Student: The target is the alpha-ketoglutarate-dependent dioxygenase AlkB from Gammaproteobacteria: MSQKDLFIFGDVPLQSVELIELEDGEILWVRHFYDEDMAQQLYSRLQEEIPWRQDSIRIAGKMVPIPRLQAWFGDPGMVYTYSGLTLDPQPWNDTLQHIKQQIEDYSDTHFNSLLANLYRDQQDSVGWHADNEPELGQNPVIASLSLGSERTFQLKHRQHPERKLDLDLQSGDLLIMKGALQHHWQHQIPKRRQPCKPRINLTFRRIIEAGQPNCDA

The starting binder is a nanobody, numbered sequentially like the target: EVQLVESGGGLVQAGGSLRLSCAASGFSISDYSFDWYRQAPGKQRVVVASILSDGFMFYSNSVKGRFTISRDNAKNTVYLQMNSLKPEDTAVYYCAAKPRNSYGLRGYYWGQGTQVTVSS

In silico complex, binder last:
């Protein structure tokens, strides 16, 4: 048996799950965690339900709008700060809670927060970064669900930038990122040359008390 | 005591219909989302239909247009109407209840399952 036997949702073949082992972490890539029709139904509902907004971050002393829309959700008190921007959590809605619970069941991991991103077209992007904020602790488990248009998710090693990985994430694909990956690798969603339709990404995280391990909840 | 009890399974010829029921006791279904899962022999358990607490419904590609999930809060019961049944729909069907606000706890309640067998 060359792959883990995992529960999958929808009508996806058994070999749709790929484990990518890296020197200092791992990525579980579940293709079609939701099948195309489920993913489209969820996409359409979340497009309407999420109060998308364009935040600004500080770059070189100036406030610059991010090249995407976002919204922050979480349990009460799950405040998130990145790039000088502090986000207070909105309460979970029924759709997001349902998705979270299905991902938690699949991954055997608890999540208490969610950053939702909407990439409106090929010009929207997120630059090289890691999910390594202090409130995520050490070795955070990150679950990333893609809905809508395909986009390339790129990773590179911080100290050995020749070590690179491109993942073409399709609608309904789930990534689970584990180990020390966020401490040694960066990731991005680059702009595209070709026009594309919108993509929603749901990034589930666990906010912890400072100084705690975040890999064995 | 919280309990989910599935019923309505059985043997049916291809093209036929069945209606599954998921009766809840010990809690009110109005604050819960429900999934119907199925598991065929030697296969993984998969979600085929979901209904959220606000009534929104979605379906897997394999059952879209043939299956309908519904709820009756007064009877504290969730249903799966299965029409145009095919041999590949043969499986044990489970209902699962998921609370609206779990705050990271696994608040899943599962029934024992009901067998559906579709003969060609």
């Amino acid at each position: 048996m060359s792959q883990k036997d995992l529960f999958i949702f929808g009508d996806v073949p058994l070999q749709s799950v790929e484990l990518i082992e890296l020197e200092d972490g791992e990525i579980l890539w579940v293709r079609h965690f939701y099948d195309e029709d489920m993913a489209q139904q969820l996409y359409s509902r979340l497009q309407e339900e999420i109060p998308w907004r364009q935040d600004s971050i500080r770059i070189a002393g100036k406030m610059v709008p991010i090249p995407r829309l976002q919204a922050w959700f979480g349990d009460p008190g799950m405040v998130y700060t990145y790039s000088g921007l502090t986000l207070d959590p909105q309460p979970w809605n029924d759709t997001l809670q349902h998705i979270k619970q299905q991902i938690e069941d699949y991954s055997d991991t608890h999540f208490n927060s969610l950053l939702a991103n909407l990439y409106r077209d090929q010009q929207d992007s997120v630059g090289w970064h890691a999910d390594n904020e202090p409130e995520l602790g050490q070795n955070p488990v990150i679950a990333s669900l893609s809905l809508g248009s395909e986009r390339t998710f790129q990773l590179k090693h911080r100290q050995h930038p020749e070590r690179k990985l491109d993942l073409d994430l399709q609608s309904g694909d789930l990534l689970i990122m584990k180990g020390a990956l966020q401490h040694h690798w960066q990731h991005q969603i680059p702009k595209r040359r070709q026009p594309c339709k919108p993509r929603i990404n749901l990034t589930f995280r666990r906010i912890i008390e400072a100084g705690q391990p975040n890999c064995d909840a | 005591e919280v309990q989910l009890v599935e019923s309505g399974g059985g043997l049916v010829q291809a093209g036929g219909s069945l209606r599954l029921s998921c009766a809840a006791s010990g809690f009110s279904i109005s604050d819960y989302s429900f999934d119907w899962y199925r598991q065929a022999p030697g296969k993984q358990r998969v979600v085929v239909a979901s209904i959220l607490s606000d009534g929104f419904m979605f379906y897997s590609n394999s059952v879209k247009g043939r299956f309908t999930i519904s709820r009756d809060n007064a009877k504290n019961t969730v249903y799966l109407q299965m029409n145009s049944l095919k041999p590949e729909d043969t499986a044990v069907y489970y209902c699962a209840a998921k609370p609206r606000n779990s705050y990271g706890l696994r608040g899943y309640y599962w029934g024992q399952g009901t067998q559906v067998t579709v003969s060609s």

All structures and outcomes here are computed predictions, untested by experiment.

The first round is K98H, in CDR3, where the lysine rests against target Q101. Say we engineer it in. Is the prediction a gain, a loss, or no real change in binding?

Tutor: A gain, so K98H enters the working design. The pose shifts, and the histidine packs against and hydrogen-bonds to target H98 and Q101. Its compact polar ring seems to suit this helix.

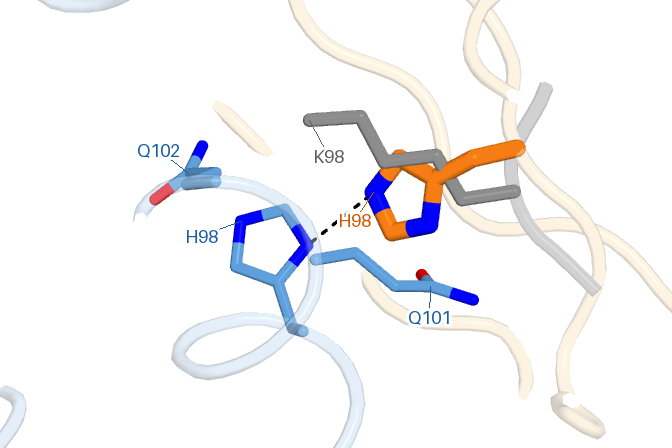
K98H near target H98, Q101 and Q102, with the old side chain gray, the new one orange and target residues blue. Throughout, dashed lines are the polar contacts of just the one model drawn; the text goes by what most predictions agree on, which may be fewer bonds.

Student: Binder D35, in CDR1, hydrogen-bonds to target Q102. Quick check on D35Y: predicted gain, loss, or wash?

Tutor: A large loss. No reliable binding pose emerges, perhaps because tyrosine is too bulky for this polar contact.

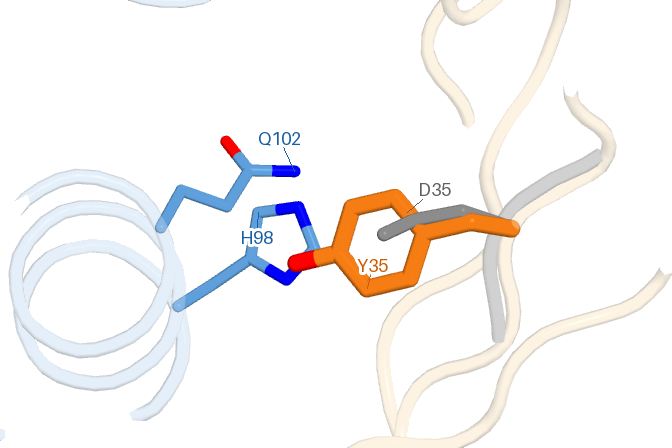
D35Y overlaid on the earlier pose, with target H98 and Q102.

Student: Binder S50, in CDR2, grazes target H98. If the binder carries S50Y, is binding expected to strengthen?

Tutor: No, it is expected to weaken sharply. The tyrosine reaches target M38 and H98, but the pose moves and binder H98 loses its hydrogen bond to target H98. Crowding is a likely cause.

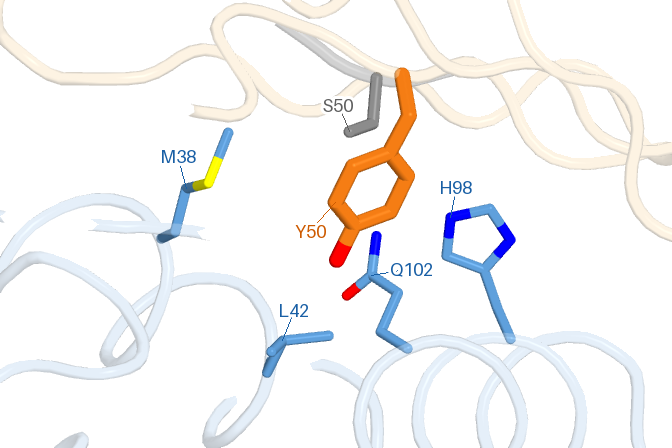
S50Y with target M38, L42, H98 and Q102.

Student: Binder H98 hydrogen-bonds to target H98 and Q101. What is the expected affinity change for H98R?

Tutor: A large decrease. In a shifted pose, arginine forms a salt bridge with target D94 and a hydrogen bond to target H98, but leaves Q101. In this setting, that appears a poor trade.

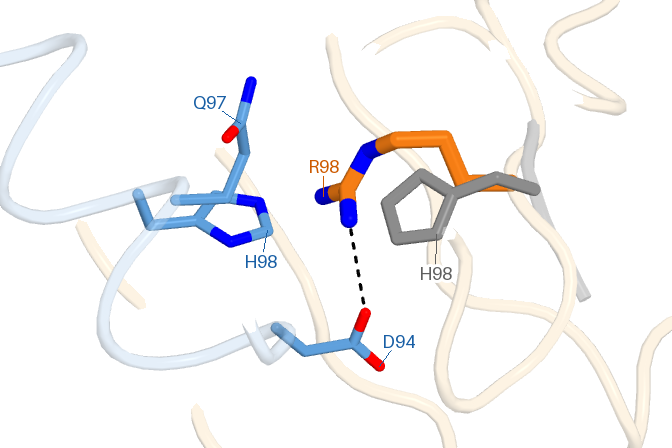
H98R with target D94, Q97 and H98, the old binder overlaid on the new pose.

Student: Binder D54, in CDR2, forms a salt bridge with target R45 and lies against the like-charged target D94. Say we introduce D54E. Predicted gain, loss, or no real change?

Tutor: A large loss. The bridge survives and some contacts appear, but the binder shifts and its H98 parts from target H98. The extra length probably disturbs the wider fit.

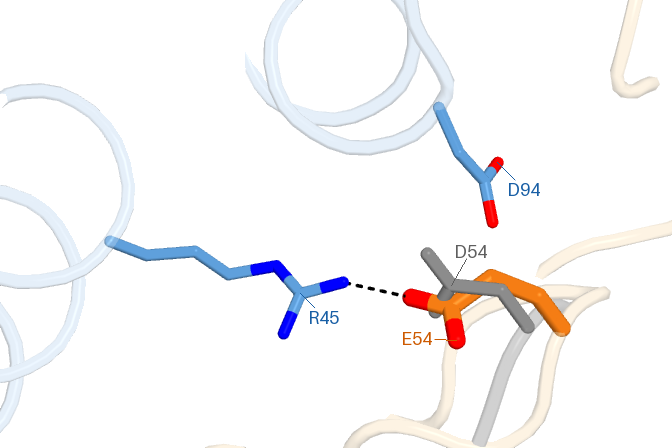
D54E with target R45 and D94.

Student: Binder L52, in CDR2, sits against target D94 and H98. Quick check on L52P: modelled gain, loss, or wash?

Tutor: A heavy loss, with no dependable pose. Proline may both remove leucine's packing and distort the backbone.

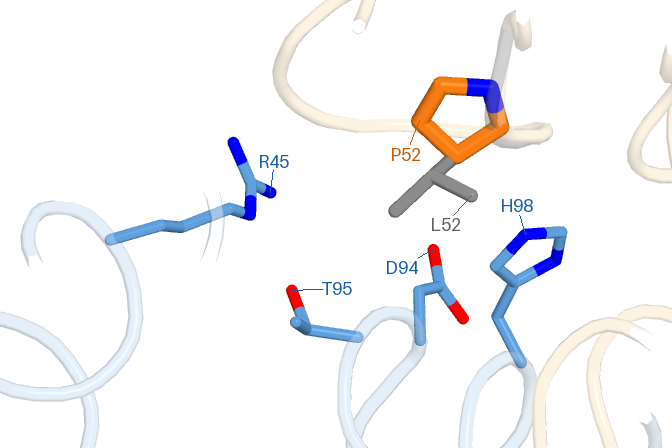
L52P overlaid on the earlier pose, with target D94, T95 and H98.

Student: If L52Y replaces that same leucine beside target D94 and H98, does predicted binding get stronger?

Tutor: No, the prediction is far weaker, and the binder's placement is uncertain. The ring may not fit where leucine does.

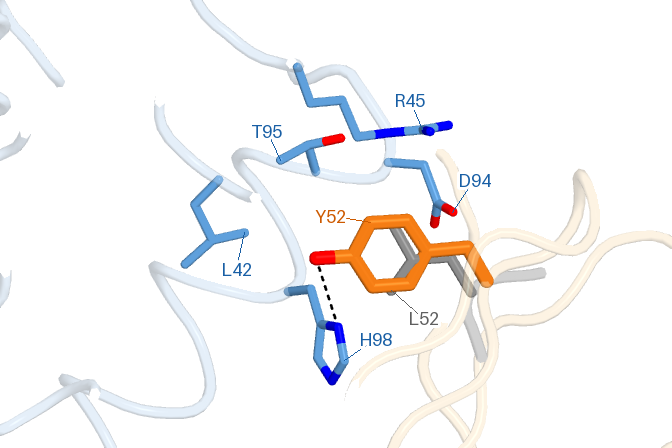
L52Y with target R45, D94, T95 and H98.

Student: Binder F58, in CDR2, nestles against target M38, Q41, L42 and H98. What affinity change is expected for F58M?

Tutor: None to speak of, so F58 stays. Methionine keeps target Q41 and L42, and a shifted pose brings binder R106 against target E104. A flexible hydrophobic side chain seems adequate here.

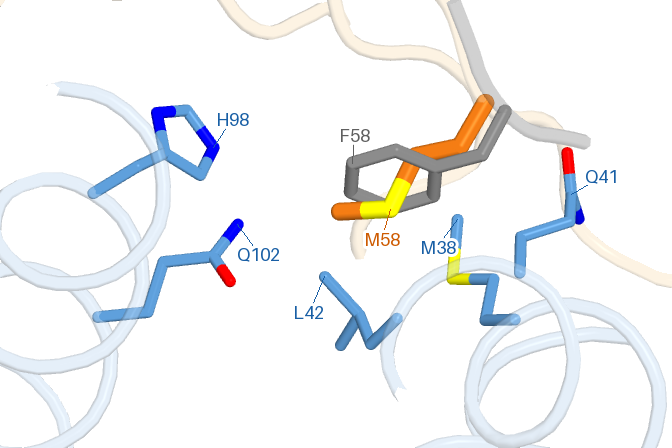
F58M with target M38, Q41, L42 and H98.

Student: Say we make D54N, at the binder aspartate paired with target R45. Is the computed result a gain, a loss, or no real change?

Tutor: A large loss, without a trustworthy pose. Asparagine is similar in size but neutral, which suggests the charge matters.

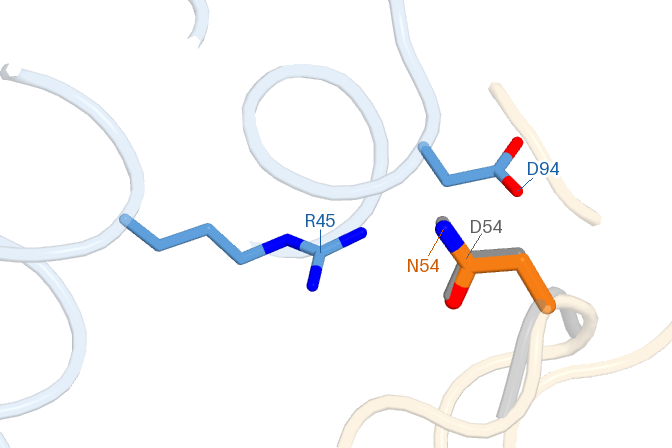
D54N overlaid on the earlier pose, with target R45 and D94.

Student: Quick check on D54K, reversing that charge beside target R45 and D94: predicted gain, loss, or wash?

Tutor: A large loss, again with no clear pose. Lysine might attract target D94, but opposing target R45 probably costs more.

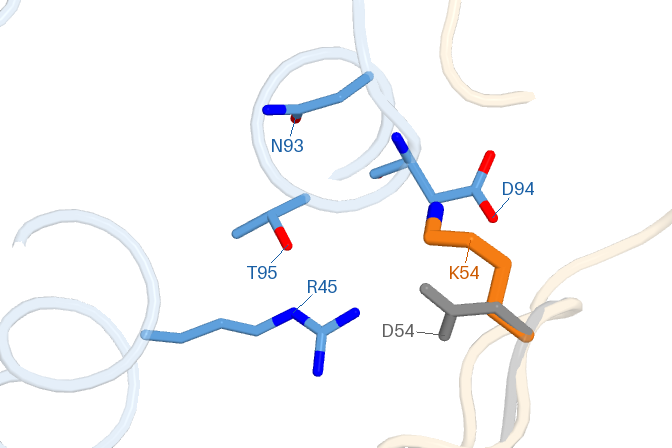
D54K overlaid on the earlier pose, with target R45 and D94.

Student: Binder M57, in CDR2, only brushes target Q41. With M57A, is binding expected to get stronger?

Tutor: Yes, it is predicted to strengthen, and M57A joins the working design. Alanine also just brushes target Q41, so local contacts don't explain it. The pose shift may help: binder S33 now hydrogen-bonds to target H98, and binder R45 meets target F7.

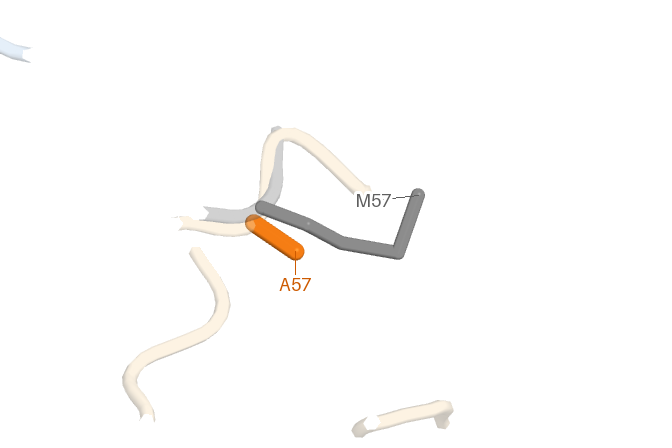
M57A, with no target residue close enough to draw.

Student: Back to binder F58, against target M38, Q41, L42 and H98. What is the expected affinity change for F58H?

Tutor: A large decrease, and no convincing pose. Histidine is probably too polar for the patch around target M38 and L42.

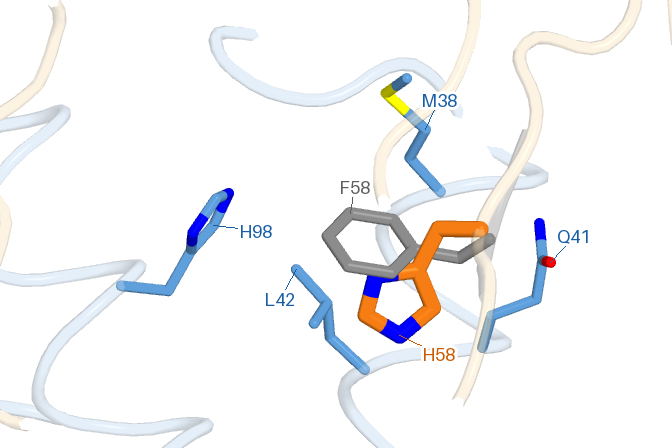
F58H overlaid on the earlier pose, with target M38, Q41, L42 and H98.

Student: Binder L52 now touches target D94, T95 and H98. Say we build in L52E. Predicted gain, loss, or no real change?

Tutor: A large loss. Glutamate gains a salt bridge to target R45 and a hydrogen bond to target T95, but leaves target H98, which also loses its hydrogen bond with binder S33. Placing another acid beside target D94 likely outweighs the new bonds.

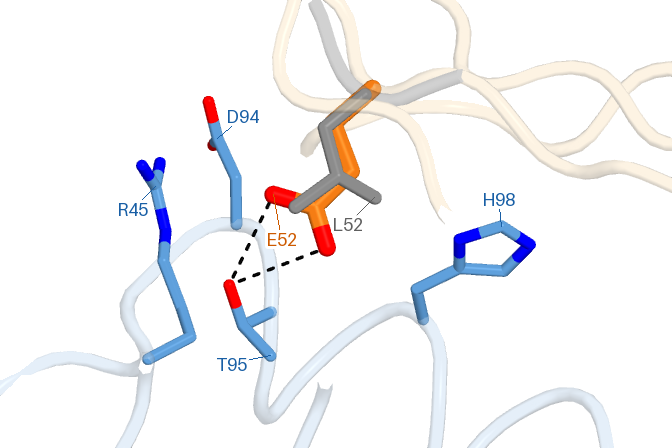
L52E with target R45, D94, T95 and H98.

Student: This round combines F58Y, H98R and Y103H. Binder F58 touches target M38, Q41, L42 and H98; binder H98 touches target H98 and Q101; and Y103, in CDR3, touches target D75 and P76. Modelled gain, loss, or wash?

Tutor: A gain, and all three enter the working design. Y58 keeps the ring's packing and adds a hydrogen bond to target H98. R98 lies against target Q101 and forms a salt bridge with target D105, while H103 meets target H110. Binder D35 loses its hydrogen bonds to target H98 and Q102.

No single mutation can take the credit. H98R fares badly alone in the earlier design, where it pairs with target D94, so its value seems to depend on its surroundings.

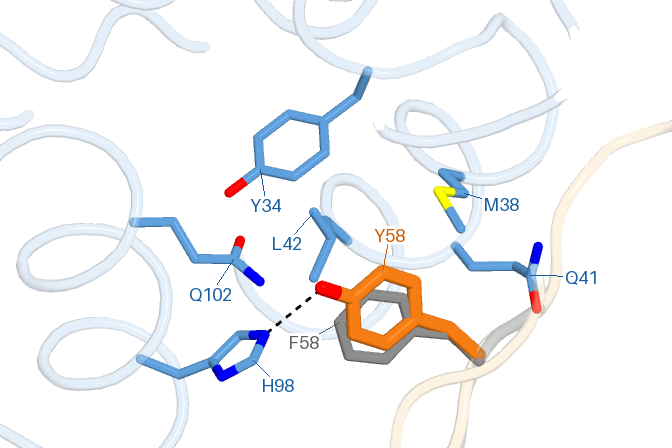
F58Y with target M38, Q41, L42 and H98.

Student: In CDR3, H103 touches target H110, R106 skims target D105, and Y108 leans on target F7. If the binder carries H103Y, R106G and Y108G, does predicted binding strengthen?

Tutor: No, it is predicted to weaken greatly, with no reliable pose. The glycines may loosen the loop and remove aromatic packing, though the three effects can't be separated.

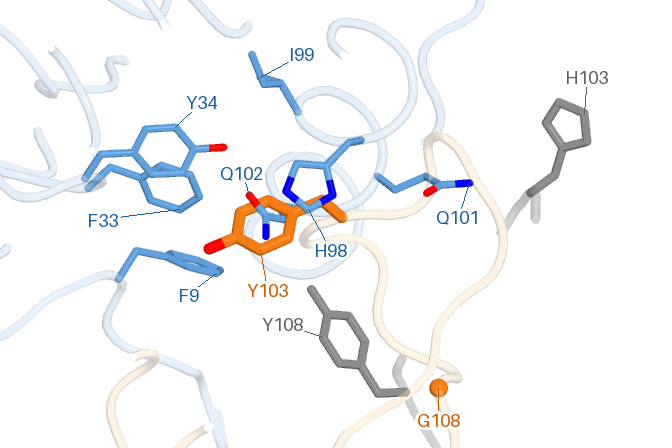
H103Y and Y108G overlaid on the earlier pose, with target F9, H98, Q101 and Q102.

Student: Binder R98 contacts target Q101 and D105. Binder R100 forms a salt bridge with target D94 and backbone hydrogen bonds to target Q97 and Q101, while binder L105 grazes target D105 and D108. What affinity change is expected for R98S, R100Q and L105R together?

Tutor: A decrease. S98 hydrogen-bonds to target Q101 and Q100 touches target D94, but R105 finds no steady partner. Losing the salt bridges is a plausible cause, though some framework packing against target F7 and G10 also goes.

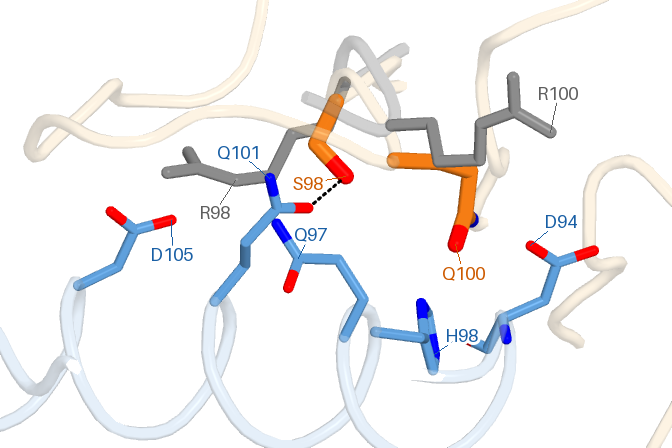
R100Q and R98S with target D94, Q97, Q101 and D105.

Student: Binder D54 pairs with target R45, binder P99 makes a backbone hydrogen bond to target Q101, and binder R106 skims target D105. Say we engineer D54E, P99Q and R106N. Predicted gain, loss, or no real change?

Tutor: A large loss, leaving the pose uncertain. D54E is harmful alone earlier and may be enough, but replacing the proline could also loosen CDR3.

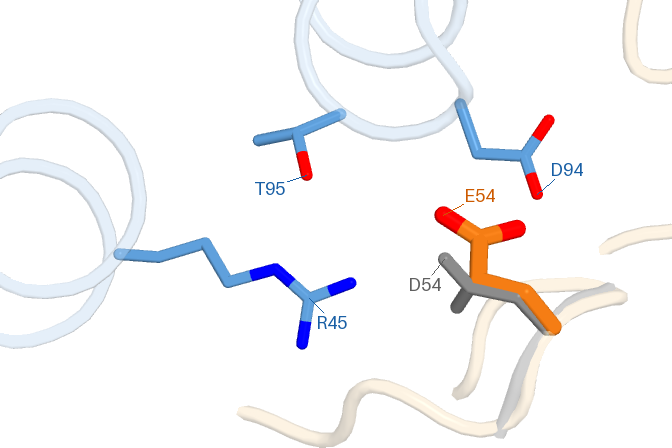
D54E overlaid on the earlier pose, with target R45, D94 and T95.

Student: Which design comes out best overall?

Tutor: The one carrying M57A, F58Y, K98R and Y103H relative to the start. It is predicted to bind far better, with a confidently modelled interface: EVQLVESGGGLVQAGGSLRLSCAASGFSISDYSFDWYRQAPGKQRVVVASILSDGFAYYSNSVKGRFTISRDNAKNTVYLQMNSLKPEDTAVYYCAARPRNSHGLRGYYWGQGTQVTVSS

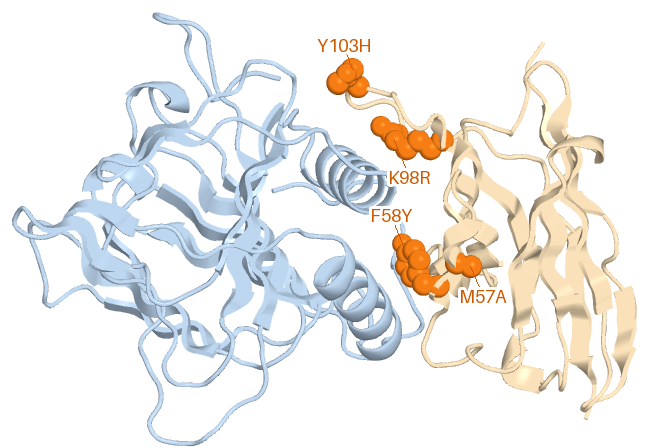
The final complex, with the target pale blue, the binder pale orange and side chains that differ from the start as orange spheres.

Student: So what does this target want from a binder?

Tutor: In CDR2, the predictions favor leucine at 52 against target D94, T95 and H98, and a short acid at 54 facing target R45. They favor a small residue at 57 and a largely hydrophobic one at 58, against target M38 and L42.

In CDR3, the best combination has arginines at 98 and 100 pairing with target D105 and D94, backbone hydrogen bonds to target Q101, and histidine at 103 against target H110. Framework residues, including binder Y37, R45 and V47, hold the target loop from F7 to G10.

The predictions disfavor tyrosine at binder 35, 50 or 52, proline or glutamate at 52, and histidine at 58. They also argue against lengthening, neutralizing or reversing the acid at 54 and, less certainly, against removing CDR3's salt bridges or adding glycines to that loop.